# Reading a nanobody interface on ribosomal protein uS17

Target, small ribosomal subunit protein uS17 from the PVC group: MAQATETTTGRGPLVGTMTGVVTSDKRDKTRTVEVNYSVKHEKYGKYLRRSTRYQVHDEKNEAKLGDTVQIARCRPLSKTKTFRLVKVVETKTL

Starting nanobody: QVQLVESGGGLVQAEGSLRLSCLVSGDISYALFAGWYRQAPGKQREFVARILFSGTTDYADSVRGRFTISKDNSKKTLYLQMGSLQPEDTAVYYCRLRDYGSYWGQGTQVTVSS

Backbone model:
């Protein structure tokens, strides 16, 4: 998948960012991030809350276990990493 | 609008136990996390415990093994079971719900006497 042409730092937030919580920081430059979202149940028409965990690229190892972060989809950096860290919104201790 | 009301604080002897409750006037199951923080006199507010939407919990090192966070979605209530309390645990305890924004309760005092 080709990377979007707008990947540079110093511009406004990328469209399609998501917010989640880091659930693992064990791997170098890789974080697991839990994201919550709503889906509309096809049969009942009600919204259901789901969670998904993404493998997120963190080049500078900025995000730590428990931090609240923003992430965005990027071109695949490996077989399982299709998201990158945008910023740390809040550290766990705060 | 979400409102949080803590209860269950009080005076307890060292090694005692307390259970804090936090009643939420919204749907706690949609939050990124809910949690407990505390502030001792003259100190910054510090993280105590949290529970993610998925049910995953985490604790500050100083309380790990002594405190347990839990939630009851049907009662819209967040709990903190505090055991083996020490004078250093004396603080105002605040519940917090983190979704798009952040909501805080007004706090409940916990005092642990030696």
């Amino acid at each position: 998948m080709a990377q979007a042409t707008e990947t540079t730092t110093g511009r406004g937030p990328l469209v399609g960012t998501m917010t989640g919580v880091v659930t693992s920081d064990k791997r170098d430059k890789t974080r697991t991030v839990e994201v919550n979202y709503s889906v509309k149940h096809e049969k009942y028409g009600k919204y259901l809350r789901r969670s998904t965990r993404y493998q997120v690229h963190d080049e500078k190892n900025e995000a730590k276990l428990g931090d609240t972060v923003q992430i965005a989809r990027c071109r695949p950096l490996s077989k399982t990493k299709t998201f990158r860290l945008v910023k740390v919104v809040e550290t766990k201790t705060l | 609008q979400v409102q949080l009301v803590e209860s269950g604080g009080g005076l307890v002897q060292a090694e005692g136990s307390l259970r804090l409750s936090c009643l939420v006037s919204g749907d706690i199951s949609y939050a990124l996390f809910a949690g407990w923080y505390r502030q001792a006199p003259g100190k910054q507010r510090e993280f105590v415990a949290r529970i993610l939407f998925s049910g995953t919990t985490d604790y500050a090192d100083s309380v790990r093994g002594r405190f347990t966070i839990s939630k009851d979605n049907s009662k819209k209530t967040l709990y903190l079971q505090m055991g083996s309390l020490q004078p250093e645990d004396t603080a105002v305890y605040y519940c917090r719900l983190r979704d798009y924004g952040s909501y805080w309760g007004q706090g409940t005092q916990v005092t642990v006497s030696s």

The site lies mostly on target strands, at T19 to T23, E34 to N36, R49 to S51, R53, G66, T68 and E90, with loops adding L65 and K92 to L94. It mixes hydrophobic side chains with polar and charged ones. Numbering runs sequentially along each chain and follows no antibody scheme.

All structures and binding outcomes here are computed predictions, and none has been measured. Each variant is made from the best design so far and compared with it.

## CDR1 and CDR2 across the strands

Binder Y30 in CDR1 rests against target R49, and binder L52 in CDR2 against target V21. Is the effect of Y to S at position 30, with L to F at position 52, positive, negative or null?

Result: strongly negative for predicted affinity, with no reliable placement on the target. Losing a ring at one spot or adding bulk at the other could be responsible.

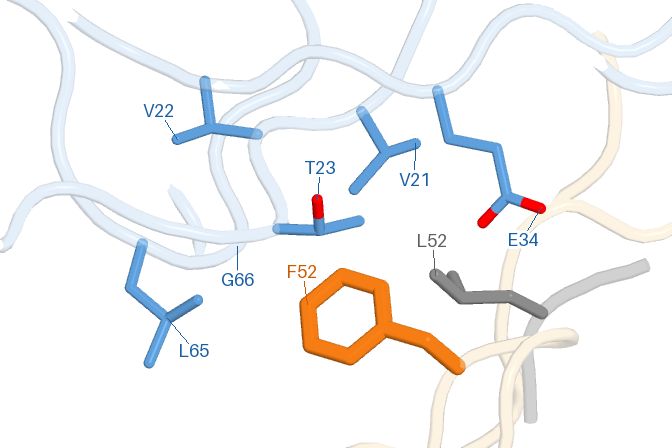
L to F at position 52 near target V21, T23 and E34, with the old side chain gray, the new one orange and target residues blue. In every panel, a dashed line is a polar contact in that particular model; a bond that most other predictions lack is treated as absent in the text.

In CDR2, binder R50 hydrogen-bonds to the target's G66 backbone and lies against G66 and K92, while binder D58 forms a salt bridge with K92. What do R to Q at position 50 and D to M at position 58 do to the interaction?

Result: they tighten it in the prediction, and both are carried forward. Q50 keeps the backbone bond, M58 settles against target T23, L65 and G66, and binder R64 no longer sits close to K92. Added packing and less positive charge near that lysine may together outweigh the lost salt bridge.

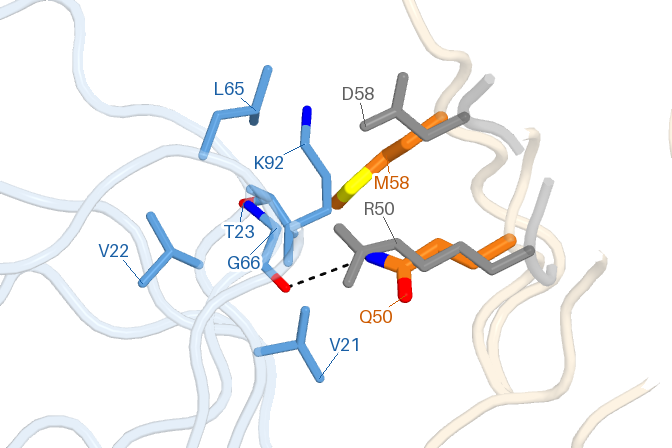
R to Q at position 50 and D to M at position 58, near target T23, L65, G66 and K92.

Binder A31 in CDR1 makes a backbone hydrogen bond to target N36, and M58 has the contacts just described. With A to S at position 31 and M to K at position 58, should we expect improvement?

Result: no, expect a steep decline, with no dependable pose. Lysine may suit the largely uncharged patch poorly, though the serine could also contribute.

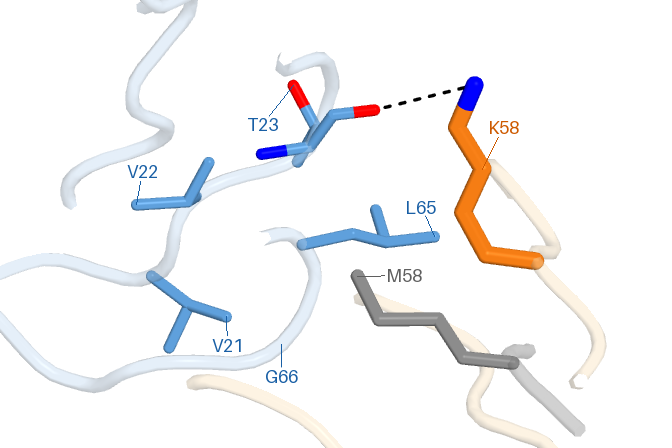
M to K at position 58, near target T23, L65 and G66.

Binder Y30 still meets target R49, and L52 now touches both V21 and E34. Is a variant with Y to D at position 30 and L to M at position 52 predicted to bind more strongly?

Result: no, it is predicted to bind far more weakly and finds no convincing pose. Aspartate might pair with arginine, but that prospect does not rescue a variant that loses both the ring and the branched leucine.

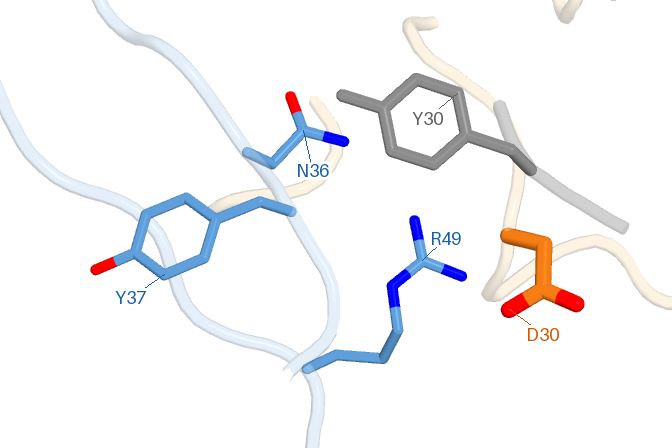
Y to D at position 30, overlaid on the earlier design's pose, near target N36, Y37 and R49.

## CDR2 and CDR3

Binder Y59 in CDR2 has no lasting contact with the target. Is there any binding penalty from Y to T at position 59?

Result: none is predicted, and no bonus either, so tyrosine stays. Threonine also makes no lasting contact, which probably explains the indifference.

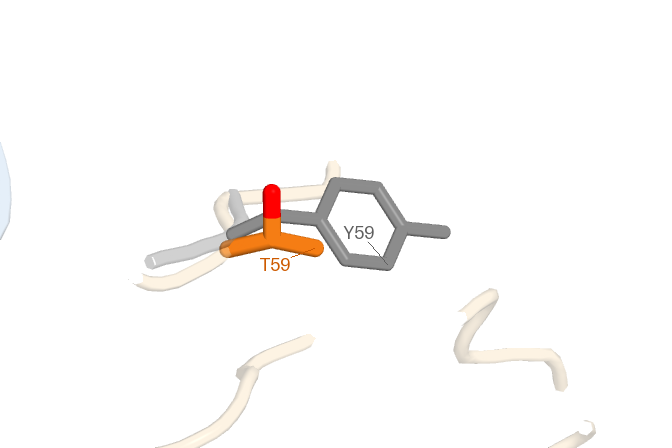
Y to T at position 59, with no target residue near enough to draw.

Binder F53 in CDR2 lies against target N36, R49, R50 and S51, while Y59 remains off the interface. Is the effect of F to N at position 53, with Y to R at position 59, positive, negative or null?

Result: negative for predicted affinity. N53 touches N36 and R49 and hydrogen-bonds to R49, but loses target R50 and S51. R59 makes no lasting contact. The ring's lost coverage is the likelier cause, although this pair does not isolate it.

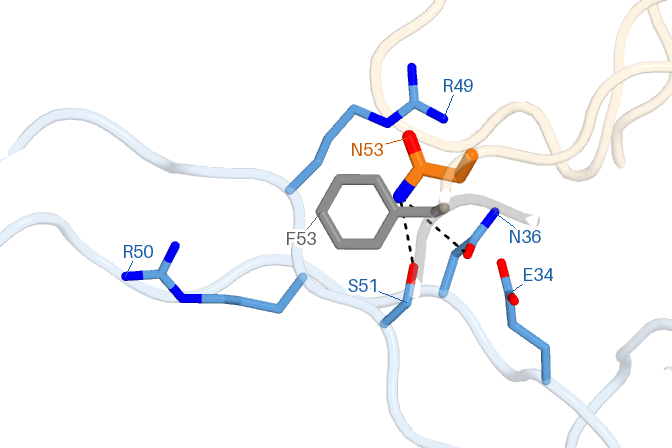
F to N at position 53, near target N36, R49, R50 and S51.

Binder Y100 in CDR3 makes no consistent contact with the target. What does Y to N at position 100 do to the interaction?

Result: it tightens the modelled interaction and is carried forward. Asparagine makes no consistent contact either, so the contacts do not explain the gain.

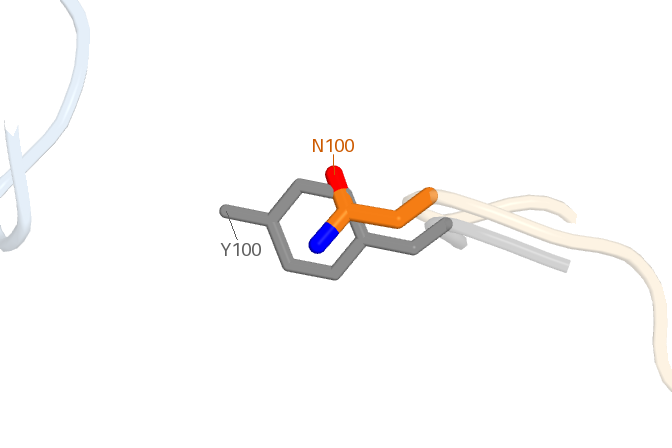
Y to N at position 100, with no target residue close enough to show.

Binder S54 in CDR2 hydrogen-bonds to target E34 through both backbone and side chain. If we introduce S to H at position 54, should we expect improvement?

Result: no, expect a large decline, and the binder has no trustworthy placement. Histidine can donate a hydrogen bond, but its ring probably cannot reproduce the close fit of a small hydroxyl.

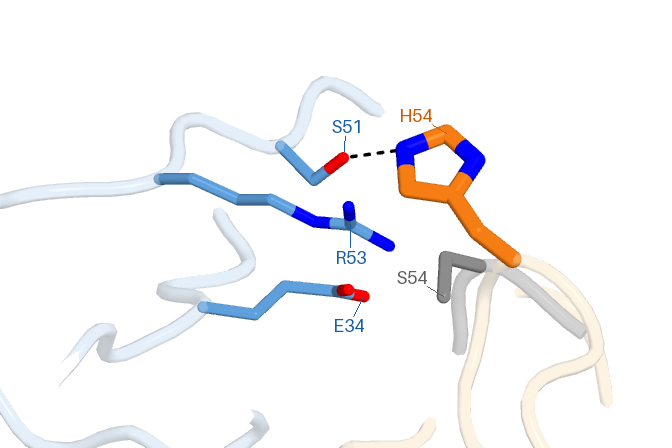
S to H at position 54, near target E34, S51 and R53.

Binder T56 in CDR2 hydrogen-bonds to target R53, and binder R98 in CDR3 forms a salt bridge with target E90. Is a variant with T to I at position 56 and R to F at position 98 predicted to bind more strongly?

Result: yes, it is predicted to bind more strongly, and both substitutions are carried forward. I56 meets target T23 and F98 meets T19. The pose shifts, bringing binder L32 onto target G20, V21 and V35, while binder Y37 leaves L94 and M58 leaves L65. Broader nonpolar packing along the strands plausibly repays the lost polar bonds, but neither substitution can be credited alone.

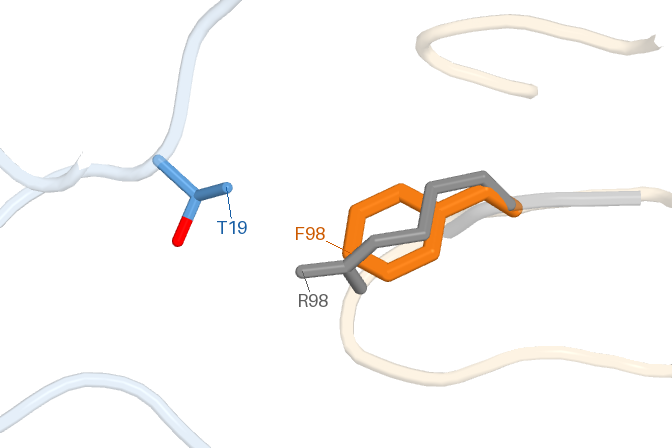
R to F at position 98 beside target T19, with the old binder overlaid on the new pose.

## CDR1 and the tip of CDR2

Binder L32 in CDR1 now sits among target T19, G20, V21, V35 and N36. Is there any binding penalty from L to Y at position 32?

Result: yes, a large predicted penalty. Y32 retains only T19 and N36. Although M58 regains target L65, the binder loses the Y30 backbone bond to R49 and the F33 packing and Q50 bond with K92. Tyrosine seems too large for this hollow, unsettling contacts some distance away.

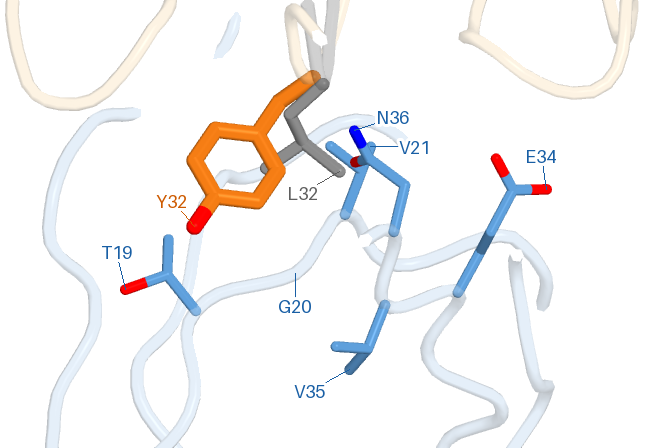
L to Y at position 32, near target T19, G20, V21, V35 and N36.

Binder Y30 leans on target R49 and makes backbone hydrogen bonds to N36 and R49, while L52 covers V21 and E34. Is the effect of Y to R at position 30, with L to G at position 52, positive, negative or null?

Result: strongly negative in the prediction, without a credible pose. Arginine would bring like charge toward R49, and glycine removes the side chain covering V21. Either could be costly.

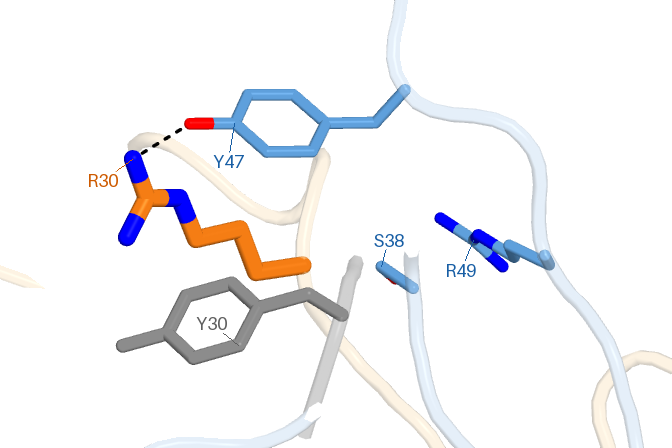
Y to R at position 30, near target S38, Y47 and R49.

In the shifted pose, binder S54 still makes both bonds to target E34. What does S to H at position 54 do to the interaction in this setting?

Result: it greatly loosens the predicted interaction, again leaving no reliable pose. The same outcome in two backgrounds supports the idea that E34 needs a compact partner.

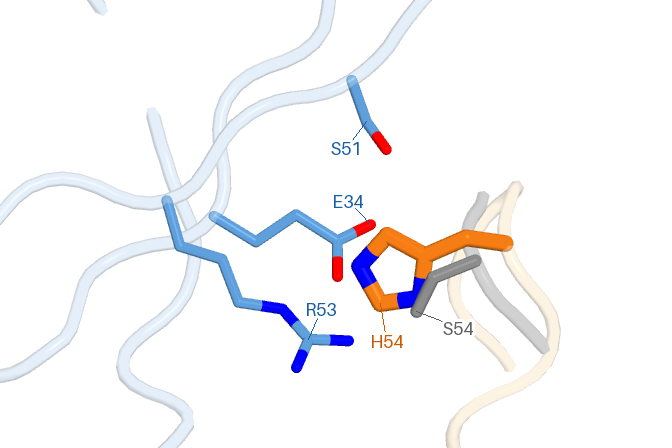
S to H at position 54, overlaid on the earlier design's pose, near target E34, S51 and R53.

Binder L32 touches target T19 to V21, V35 and N36, and F53 covers N36 and R49 to S51. With L to I at position 32 and F to E at position 53, should we expect improvement?

Result: no, expect a sharp decline, with the placement left uncertain. Isoleucine branches closer to the backbone and may fit differently, while glutamate gives up the ring's broad surface, even if its charge complements the target's arginines.

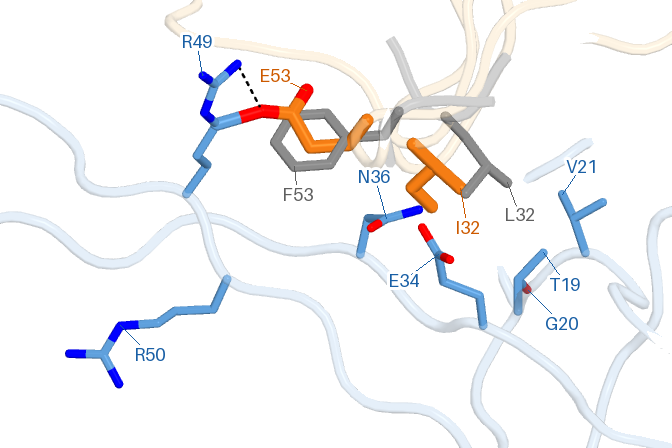
L to I at position 32 and F to E at position 53, near target V21, N36, R49 and R50.

Binder L52 lies on target V21 and E34, and S54 bonds to that same glutamate. Is a variant with L to K at position 52 and S to E at position 54 predicted to bind more strongly?

Result: no, predicted binding is far weaker, and no dependable pose emerges. Lysine puts charge beside a valine, and the new glutamate would face another acid. Both are plausible liabilities.

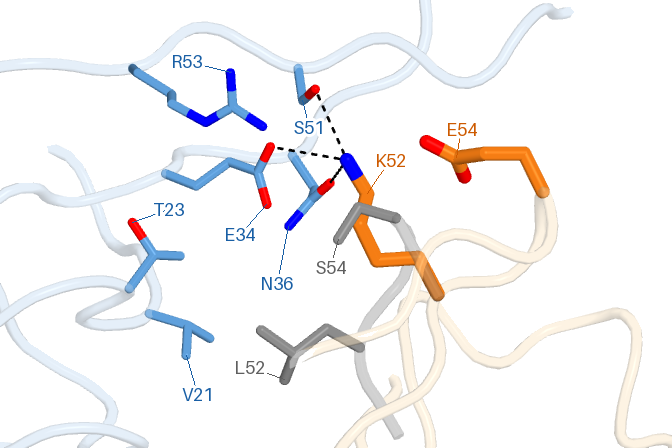
L to K at position 52 and S to E at position 54, near target V21, E34 and R53.

Binder F53 spans target N36 and R49 to S51, while Y59 only grazes L94. Is there any binding penalty from F to Y at position 53 with Y to I at position 59?

Result: neither penalty nor bonus is predicted, and the pair is not kept. Y53 preserves the ring's contacts and adds a hydrogen bond to the R49 backbone, I59 still skims L94, and M58 gains target V21. Keeping the ring seems to count for more than adding the bond.

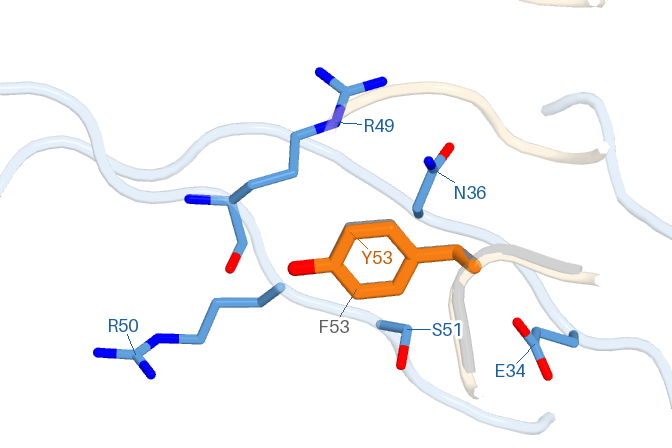
F to Y at position 53, near target N36, R49, R50 and S51.

Binder Y30 engages target N36 and R49, and L32 fills the hollow around V21 and V35. Is the effect of Y to D at position 30, with L to Y at position 32, positive, negative or null?

Result: strongly negative for computed affinity, with no convincing placement. Y32 is very unfavorable on its own, so this says little about the aspartate.

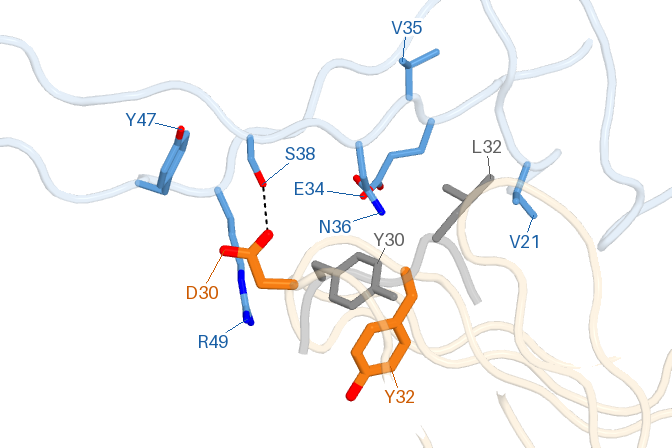
Y to D at position 30 and L to Y at position 32, near target V21, V35, N36 and R49.

## CDR1 and the base of CDR3

Binder A31 bonds through its backbone to target N36. Binder R96 in CDR3 forms a salt bridge with target E90, though it also lies near the like-charged K92. What do A to V at position 31 and R to Y at position 96 do to the interaction?

Result: they greatly loosen it in the prediction, and no reliable pose remains. Valine may crowd the backbone bond, and tyrosine removes the remaining salt bridge to E90. Their effects cannot be separated.

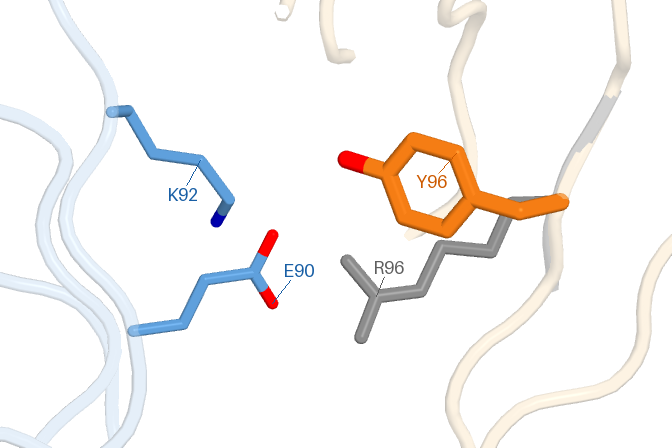
R to Y at position 96, overlaid on the earlier design's pose, near target E90 and K92.

Binder F33 in CDR1 reaches target V21, T68 and K92. If we introduce F to L at position 33, should we expect improvement?

Result: no, expect a large decline. L33 keeps only V21, binder L32 loses V35 and N36, and Q50 loses its bond to K92. New contacts, from binder Y37 to the target's K92 backbone, F98 to V89 and S102 to E90, do not compensate. The ring probably steadies the arrangement by spanning a gap that leucine cannot.

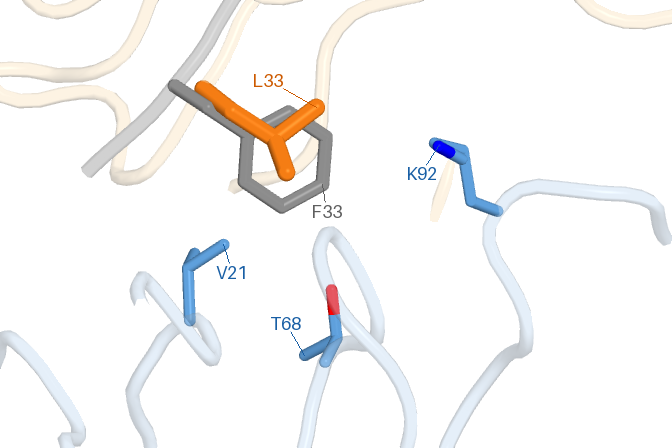
F to L at position 33, near target V21, T68 and K92.

Binder Y30 lays its ring on target R49 and bonds through its backbone to N36 and R49. Is a variant with Y to W at position 30 predicted to bind more strongly?

Result: no, predicted binding is comparable, so tyrosine stays. W30 preserves those contacts and also touches target Y47. Either ring seems to provide a suitable flat surface for the arginine.

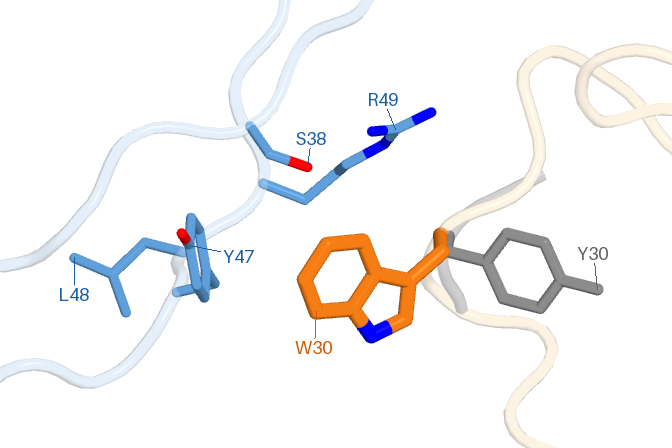
Y to W at position 30, near target Y47, L48 and R49.

## The whole interface

The best design overall is: QVQLVESGGGLVQAEGSLRLSCLVSGDISYALFAGWYRQAPGKQREFVAQILFSGITMYADSVRGRFTISKDNSKKTLYLQMGSLQPEDTAVYYCRLFDNGSYWGQGTQVTVSS

It carries R to Q at position 50, T to I at 56, D to M at 58, R to F at 98 and Y to N at 100. It is predicted to bind far better than the starting nanobody, with a confidently modelled interface.

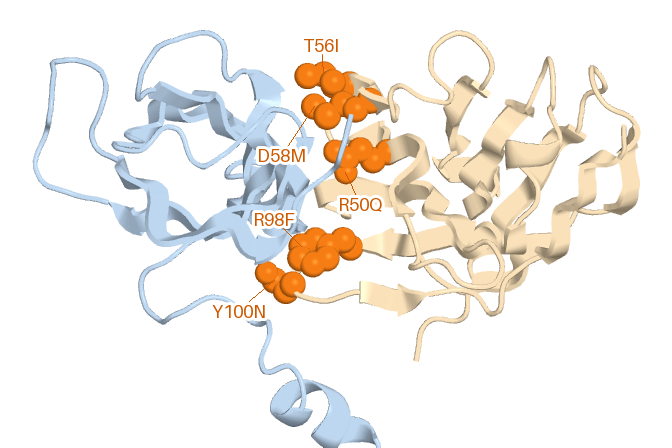
The final complex, with the target pale blue, the binder pale orange and side chains that differ from the start as orange spheres.

What does this target want from a binder? The predictions favor nonpolar cover over the strand from T19 to T23. Binder L32 and F33 are central, and tyrosine at 32 or leucine at 33 is enough to cause a large predicted loss. Around them, the favored set is L52, I56, M58 and F98, with neutral Q50 bonding to target G66 and K92.

Beside target R49, the predictions favor aromatic rings: tyrosine or tryptophan at binder position 30, and phenylalanine or tyrosine at 53. They also favor keeping the small S54 against target E34, A31 against N36, and the salt bridges from binder R96 to E90 and from D99 to R49, though D99 is never varied. Position 59 appears tolerant, and asparagine is preferred to tyrosine at 100 for reasons the contacts do not reveal.

The predictions argue against histidine at 54, and against trading rings or hydrophobic side chains for charges at 30, 52, 53 and 58. That last warning, like the preferences at 31 and 96, rests on paired substitutions and is less certain for any one position.